# A nanobody against capsule biosynthesis protein CapG

Target, CapG from Flavobacteriaceae: MSGSAYARFKGVIVGNNCRIITKEFGTEPWLIEIGNNVTITHGVKILTHDGSTWLFNDEKGRRFLYKKVKIGNNVFIGVNSVIMPGVIIEDKVVIAAGTIVTKSIPKGVIVGGNPVKILGLYEDYEKNVLENYVSKENMDFSLSYKNRINKVVDESSKQYITIDG

Starting nanobody, numbered sequentially along the chain: QVQLQESGGGLVQPGGSLTLSCAASGYTENILTMGWFRQAPGKENEGVAAIMLVINRITYADSVKGRFTISRDNAKDTVYLRMNSLKPEDTAIYYCASLDYIEEADSLKIYWGQGTQVTVSS

Every structure and outcome here came from a computer model's prediction, and none was measured in a laboratory.

## The surface around target F9

Round 1 changed the nanobody's T to N at position 33 and I to V at position 110. T33 had touched target F9 and hydrogen-bonded to its backbone, while I110 had rested against target Y6 and F9. Predicted affinity rose, making this the current lead. N33 gave up the packing but bonded to the target backbone at both F9 and K10, which may have helped. V110 kept only the F9 contact.

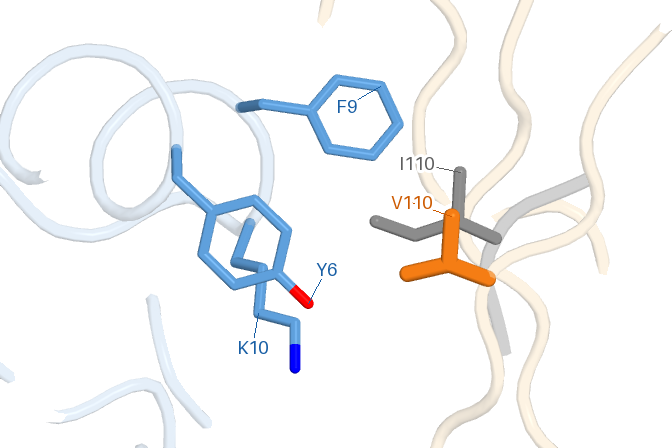
I to V at position 110 (old side chain gray, new orange), with target Y6, F9 and K10 in blue. Throughout, dashed lines are the polar contacts of just the one model drawn; the text goes by what most predictions agree on, which may be fewer bonds.

Round 2 changed N to S at position 33, the source of those backbone bonds, and M to V at position 52, which lay against target G11. Predicted binding was stronger, and both substitutions were kept. S33 retained only the F9 bond, and V52 still touched G11. Nanobody V54 and I55 now reached target W30, perhaps because smaller side chains let their loop settle closer.

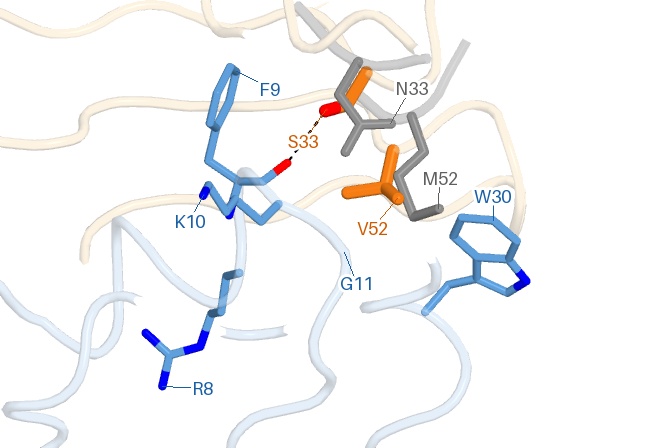
N to S at position 33 and M to V at position 52, near target F9, G11 and W30.

## CDR3 and the target's T27 loop

Round 3 combined A to L at position 97, S to F at position 98 and L to Q at position 108. A97 had packed against target F9, S98 had grazed it, and L108 had touched target T27 and P29. Predicted affinity fell sharply. Q108 lost P29, and although L97 still met F9, nanobody A50 and V110 no longer did. The added bulk may have disturbed the fit around that ring.

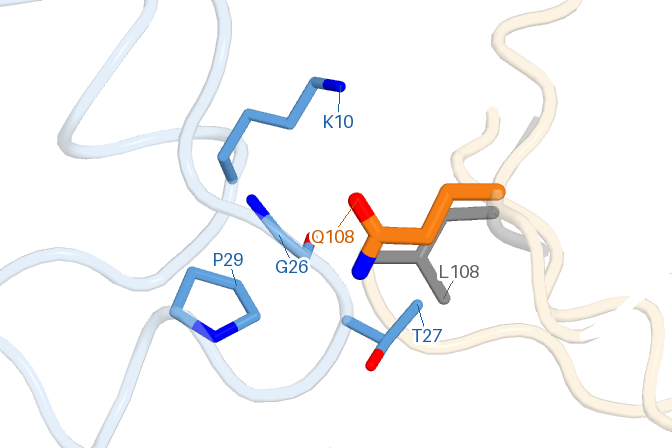
L to Q at position 108, near target T27 and P29.

Round 4 changed L to N at positions 99 and 108. The first leucine had touched target F9 and K10, the second target T27 and P29. With stronger predicted binding, this became the current lead. N99 kept both contacts, while N108 lost P29 but hydrogen-bonded to the T27 backbone, suggesting that a short amide suited this loop. Elsewhere, nanobody D106 gained a bond to target H49.

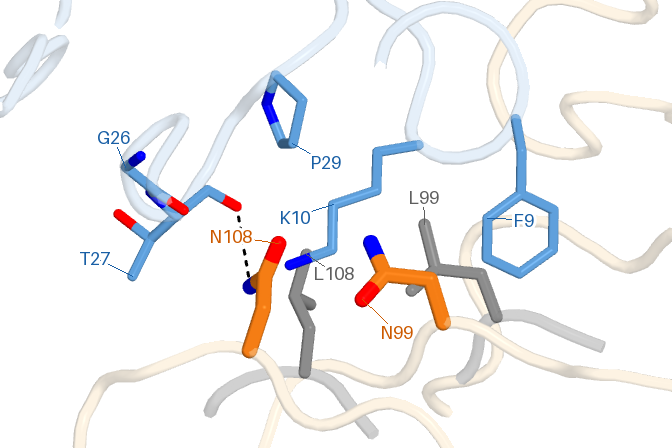
L to N at positions 99 and 108, near target F9, K10 and T27.

## CDR1 and the middle of CDR3

Round 5 changed G to V at position 35 and S to D at position 107, which had only brushed target F9 and T27, respectively. Predicted binding was far weaker. The nanobody could not be placed reliably, so no contacts could explain the loss.

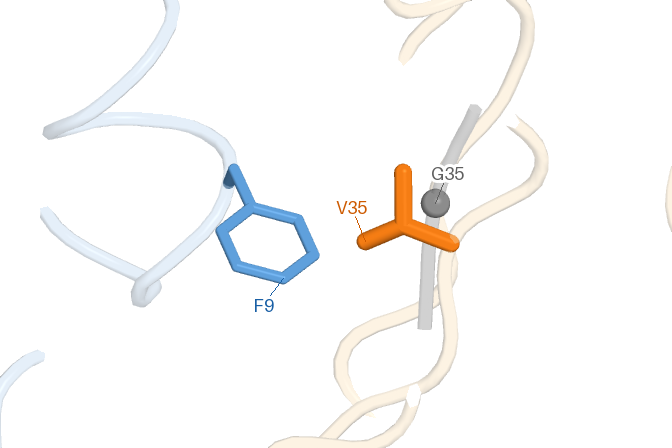
G to V at position 35, near target F9.

Round 6 paired G to D at position 35, beside target F9, with D to E at position 106, the partner of target H49. Predicted affinity dropped steeply, and the binding geometry was uncertain. As in the previous round, there may have been no room for a side chain at position 35.

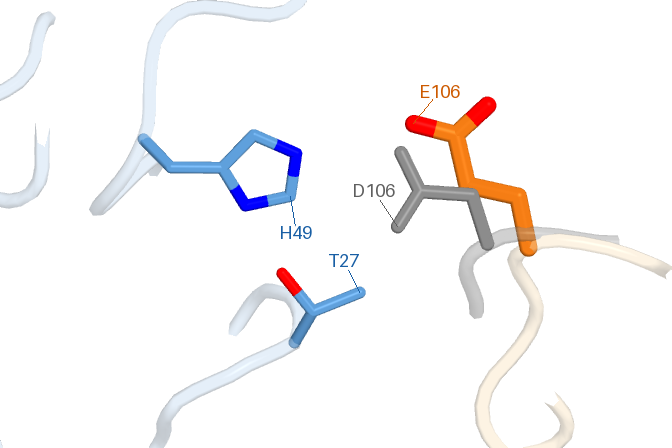
D to E at position 106, overlaid on the earlier pose near target T27 and H49.

Round 7 changed L to I at position 32, D to T at position 106 and S to E at position 107. L32 had touched target W30, D106 had bonded to target H49, and S107 had grazed target T27. Predicted affinity rose, and all three entered the current lead.

I32 kept W30, while T106 lost the H49 bond. E107 formed a salt bridge with target K10, lay along target E24 to G26, and bonded to the backbone of F25 and G26. Nanobody N99 and N108 also gained bonds to K10. This network probably outweighed the lost bond and any repulsion between E107 and the similarly charged E24.

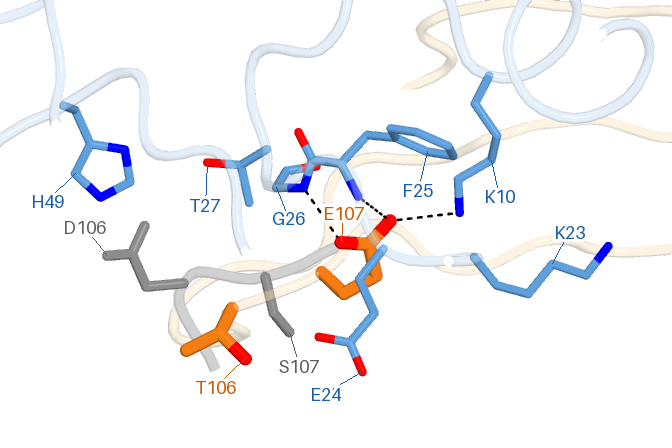
S to E at position 107 and D to T at position 106, near target K10, E24 to T27 and H49.

## Around target R8, F9 and K10

Round 8 changed A to F at position 50, A to V at position 97 and N to L at position 99. All three had touched target F9, and N99 had also bonded to target K10. Predicted binding weakened greatly. The F9 contacts survived, but leucine could not supply the hydrogen bonds. Their loss, crowding around F9, or both may have been responsible.

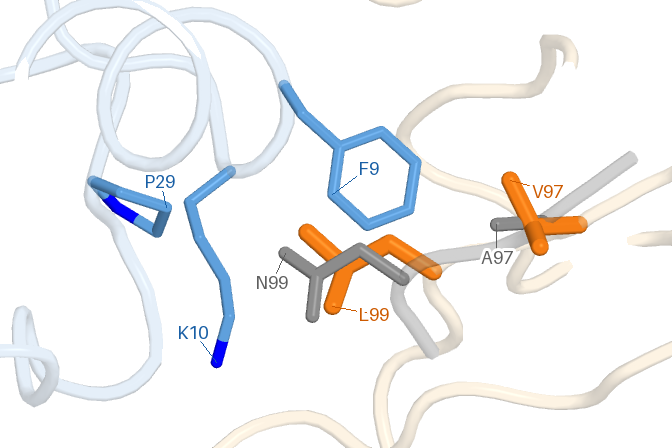
N to L at position 99 and A to V at position 97, near target F9 and K10.

Round 9 introduced S to R at position 33, G to P at position 35 and S to Q at position 98. S33 had bonded to the backbone of target F9, which the others had scarcely reached. Predicted affinity fell a long way, and no dependable complex emerged. Arginine may have been too large, or proline may have distorted the nanobody's strand.

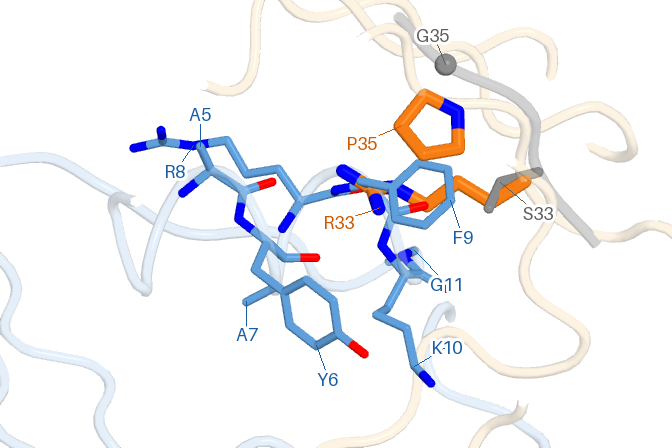
S to R at position 33 and G to P at position 35, overlaid on the earlier pose near target A5 to G11.

Round 10 changed T to N at position 59 and Y to V at position 101, which had rested against target R8 and T27, respectively. Predicted binding was weaker. Both contacts persisted, but nanobody E107 lost its salt bridge to target K10 and its bond to target F25, suggesting an indirect cost through a shift in CDR3.

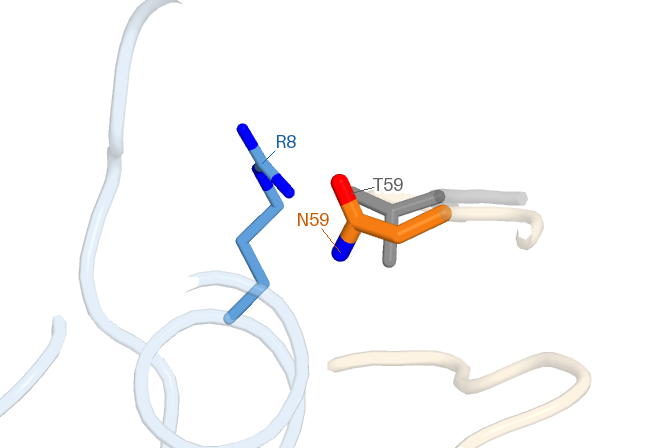
T to N at position 59, near target R8.

Round 11 changed S to F at position 98, at the edge of target F9, and N to Y at position 108, which had bonded to target K10 and T27. Predicted affinity was much lower, with no trustworthy placement. Two new aromatic rings may have been hard to accommodate, though neither was tested alone.

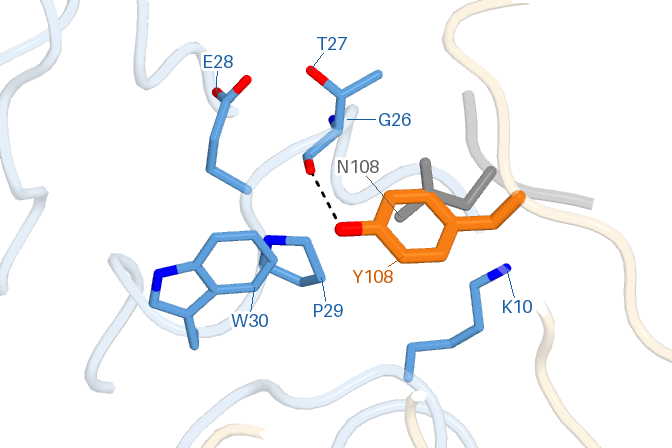
N to Y at position 108, near target K10, T27 and P29.

Round 12 changed T to Y at position 59, against target R8, and N to I at position 99, bonded to target K10. Predicted affinity fell. Y59 still touched R8, and I99 lay against target F9 and K10 without hydrogen bonds. As in round 8, hydrophobic contact seemed a poor replacement for the amide.

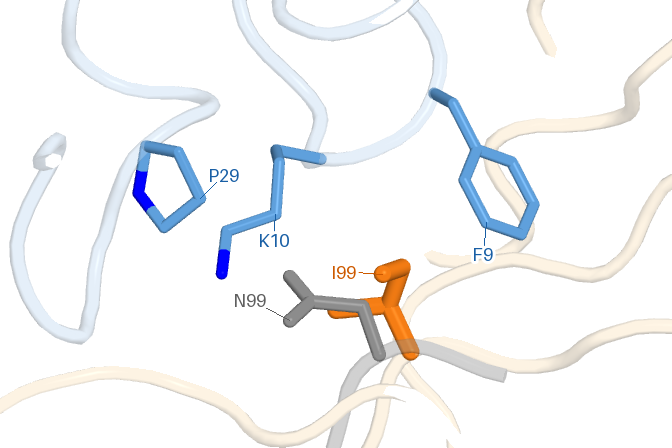
N to I at position 99, near target F9 and K10.

Round 13 restored three starting residues: N to L at positions 99 and 108, and T to D at position 106. Both asparagines had bonded to target K10, N108 also to target T27, and T106 had skimmed target G26 and T27. Predicted binding became far weaker. L108 regained target P29, but those bonds disappeared along with nanobody E107's salt bridge, suggesting that the polar contacts supported one another.

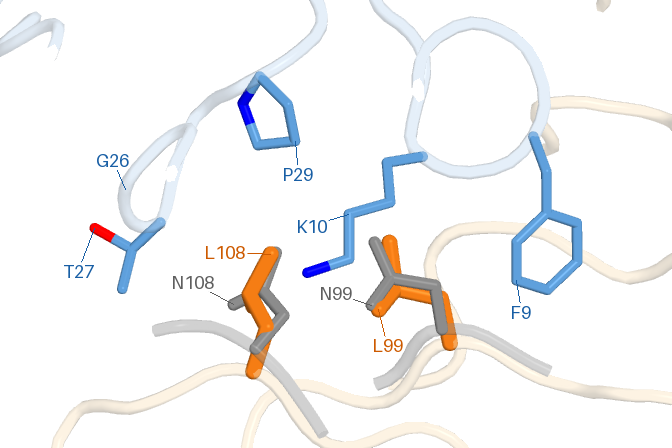
N to L at positions 99 and 108, near target K10, T27 and P29.

## Along target F9 to I13

Round 14 changed R to K at position 57 and S to K at position 98. R57 had bonded to the backbone of target G11 and touched target I13, while S98 had grazed target F9. Predicted affinity fell sharply. Neither lysine held a consistent contact, and nanobody N99 lost its hold on target K10. Positive charge alone may not have replaced arginine's longer reach, though K98 could also have caused the loss.

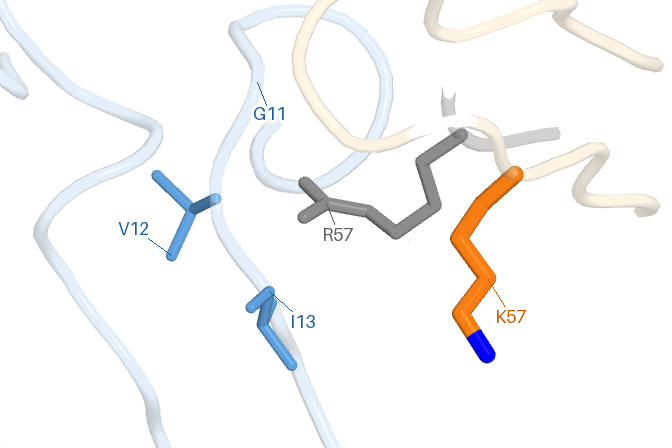
R to K at position 57, near target G11 and I13.

Round 15 combined S to T at position 33, N to R at position 99 and Y to R at position 101. S33 and N99 had bonded to target F9 and K10, respectively, and Y101 had touched target T27. Predicted binding was much weaker, and the arrangement of the complex was unresolved. Repulsion between R99 and K10 was one possible cause.

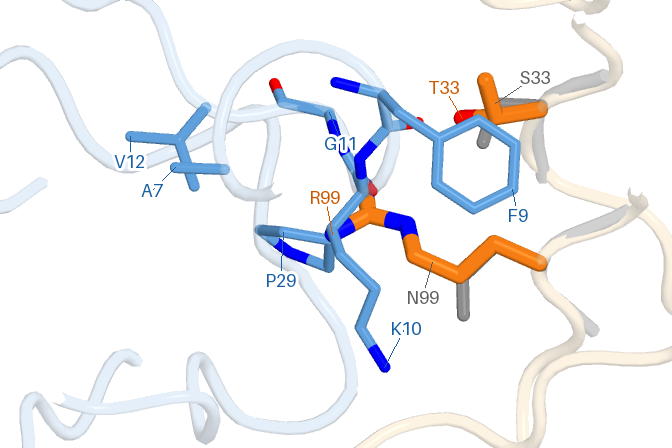
N to R at position 99 and S to T at position 33, overlaid on the earlier pose near target F9 and K10.

Round 16 changed S to D at position 33, bonded to the backbone of target F9, and G to R at position 35, beside the same residue. A large fall in predicted affinity followed, without a reliable structure. Burying charges beside a hydrophobic ring was plausibly costly.

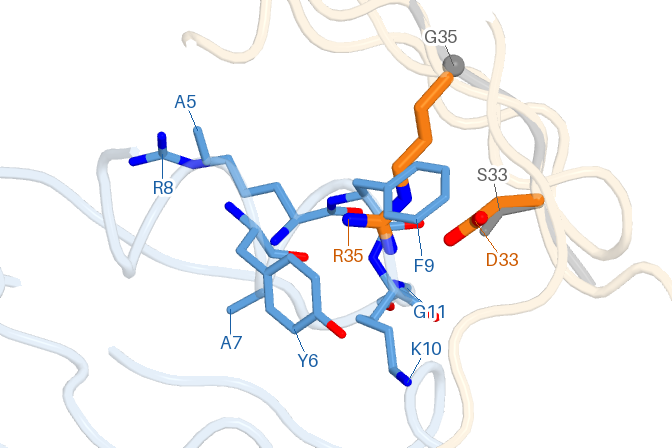
G to R at position 35 and S to D at position 33, overlaid on the earlier pose near target A5 to G11.

Round 17 changed A to S at position 50 and V to G at position 110. Both had packed against target F9, and V110 also against target K10. Predicted binding was far weaker. The replacements made only glancing contacts, and nanobody N108 lost its bond to target T27. Removing hydrophobic cover from F9 probably contributed.

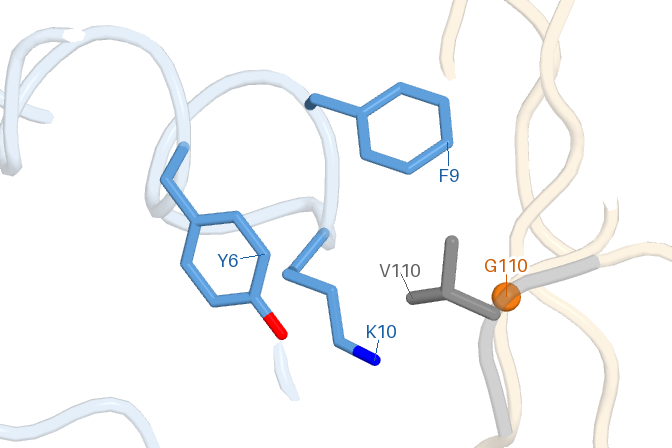
V to G at position 110, near target Y6, F9 and K10.

## The whole interface

The best design was the lead from round 7, which also carried the changes from rounds 1, 2 and 4, with serine at position 33. Its interface was modelled confidently, and its predicted binding was far stronger than the starting nanobody's.

Final nanobody: QVQLQESGGGLVQPGGSLTLSCAASGYTENIISMGWFRQAPGKENEGVAAIVLVINRITYADSVKGRFTISRDNAKDTVYLRMNSLKPEDTAIYYCASNDYIEEATENKVYWGQGTQVTVSS

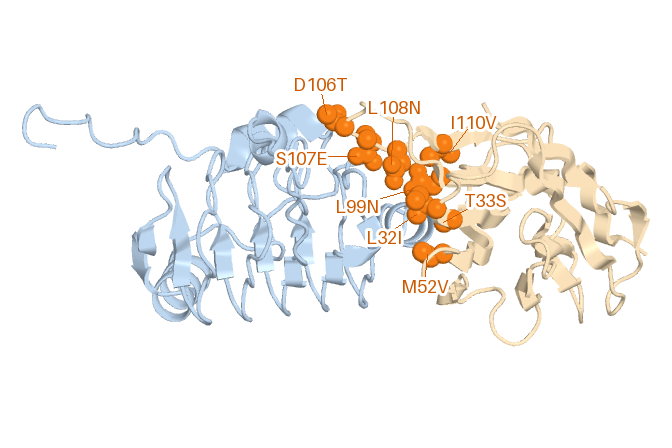
The final complex, with the target pale blue, the nanobody pale orange and side chains that differ from the start as orange spheres.

The predictions favored a snug hydrophobic seat for target F9, built from nanobody F37, small A50 and A97, and V110, with S33 bonding to F9's backbone. At target K10 and the E24 to T27 loop, they favored polar partners: short amides at nanobody positions 99 and 108, and glutamate at 107. Nanobody I32, V54 and I55 supplied hydrophobic contact with target W30, while R57 held target G11 and I13.

The predictions argued against replacing nanobody G35 or R57, enlarging positions 97 and 98, placing a charge at 33, exchanging the amides at 99 and 108 for hydrophobic residues, or stripping the packing from 50 and 110. Because every round combined substitutions, each preference for a single position remained an inference.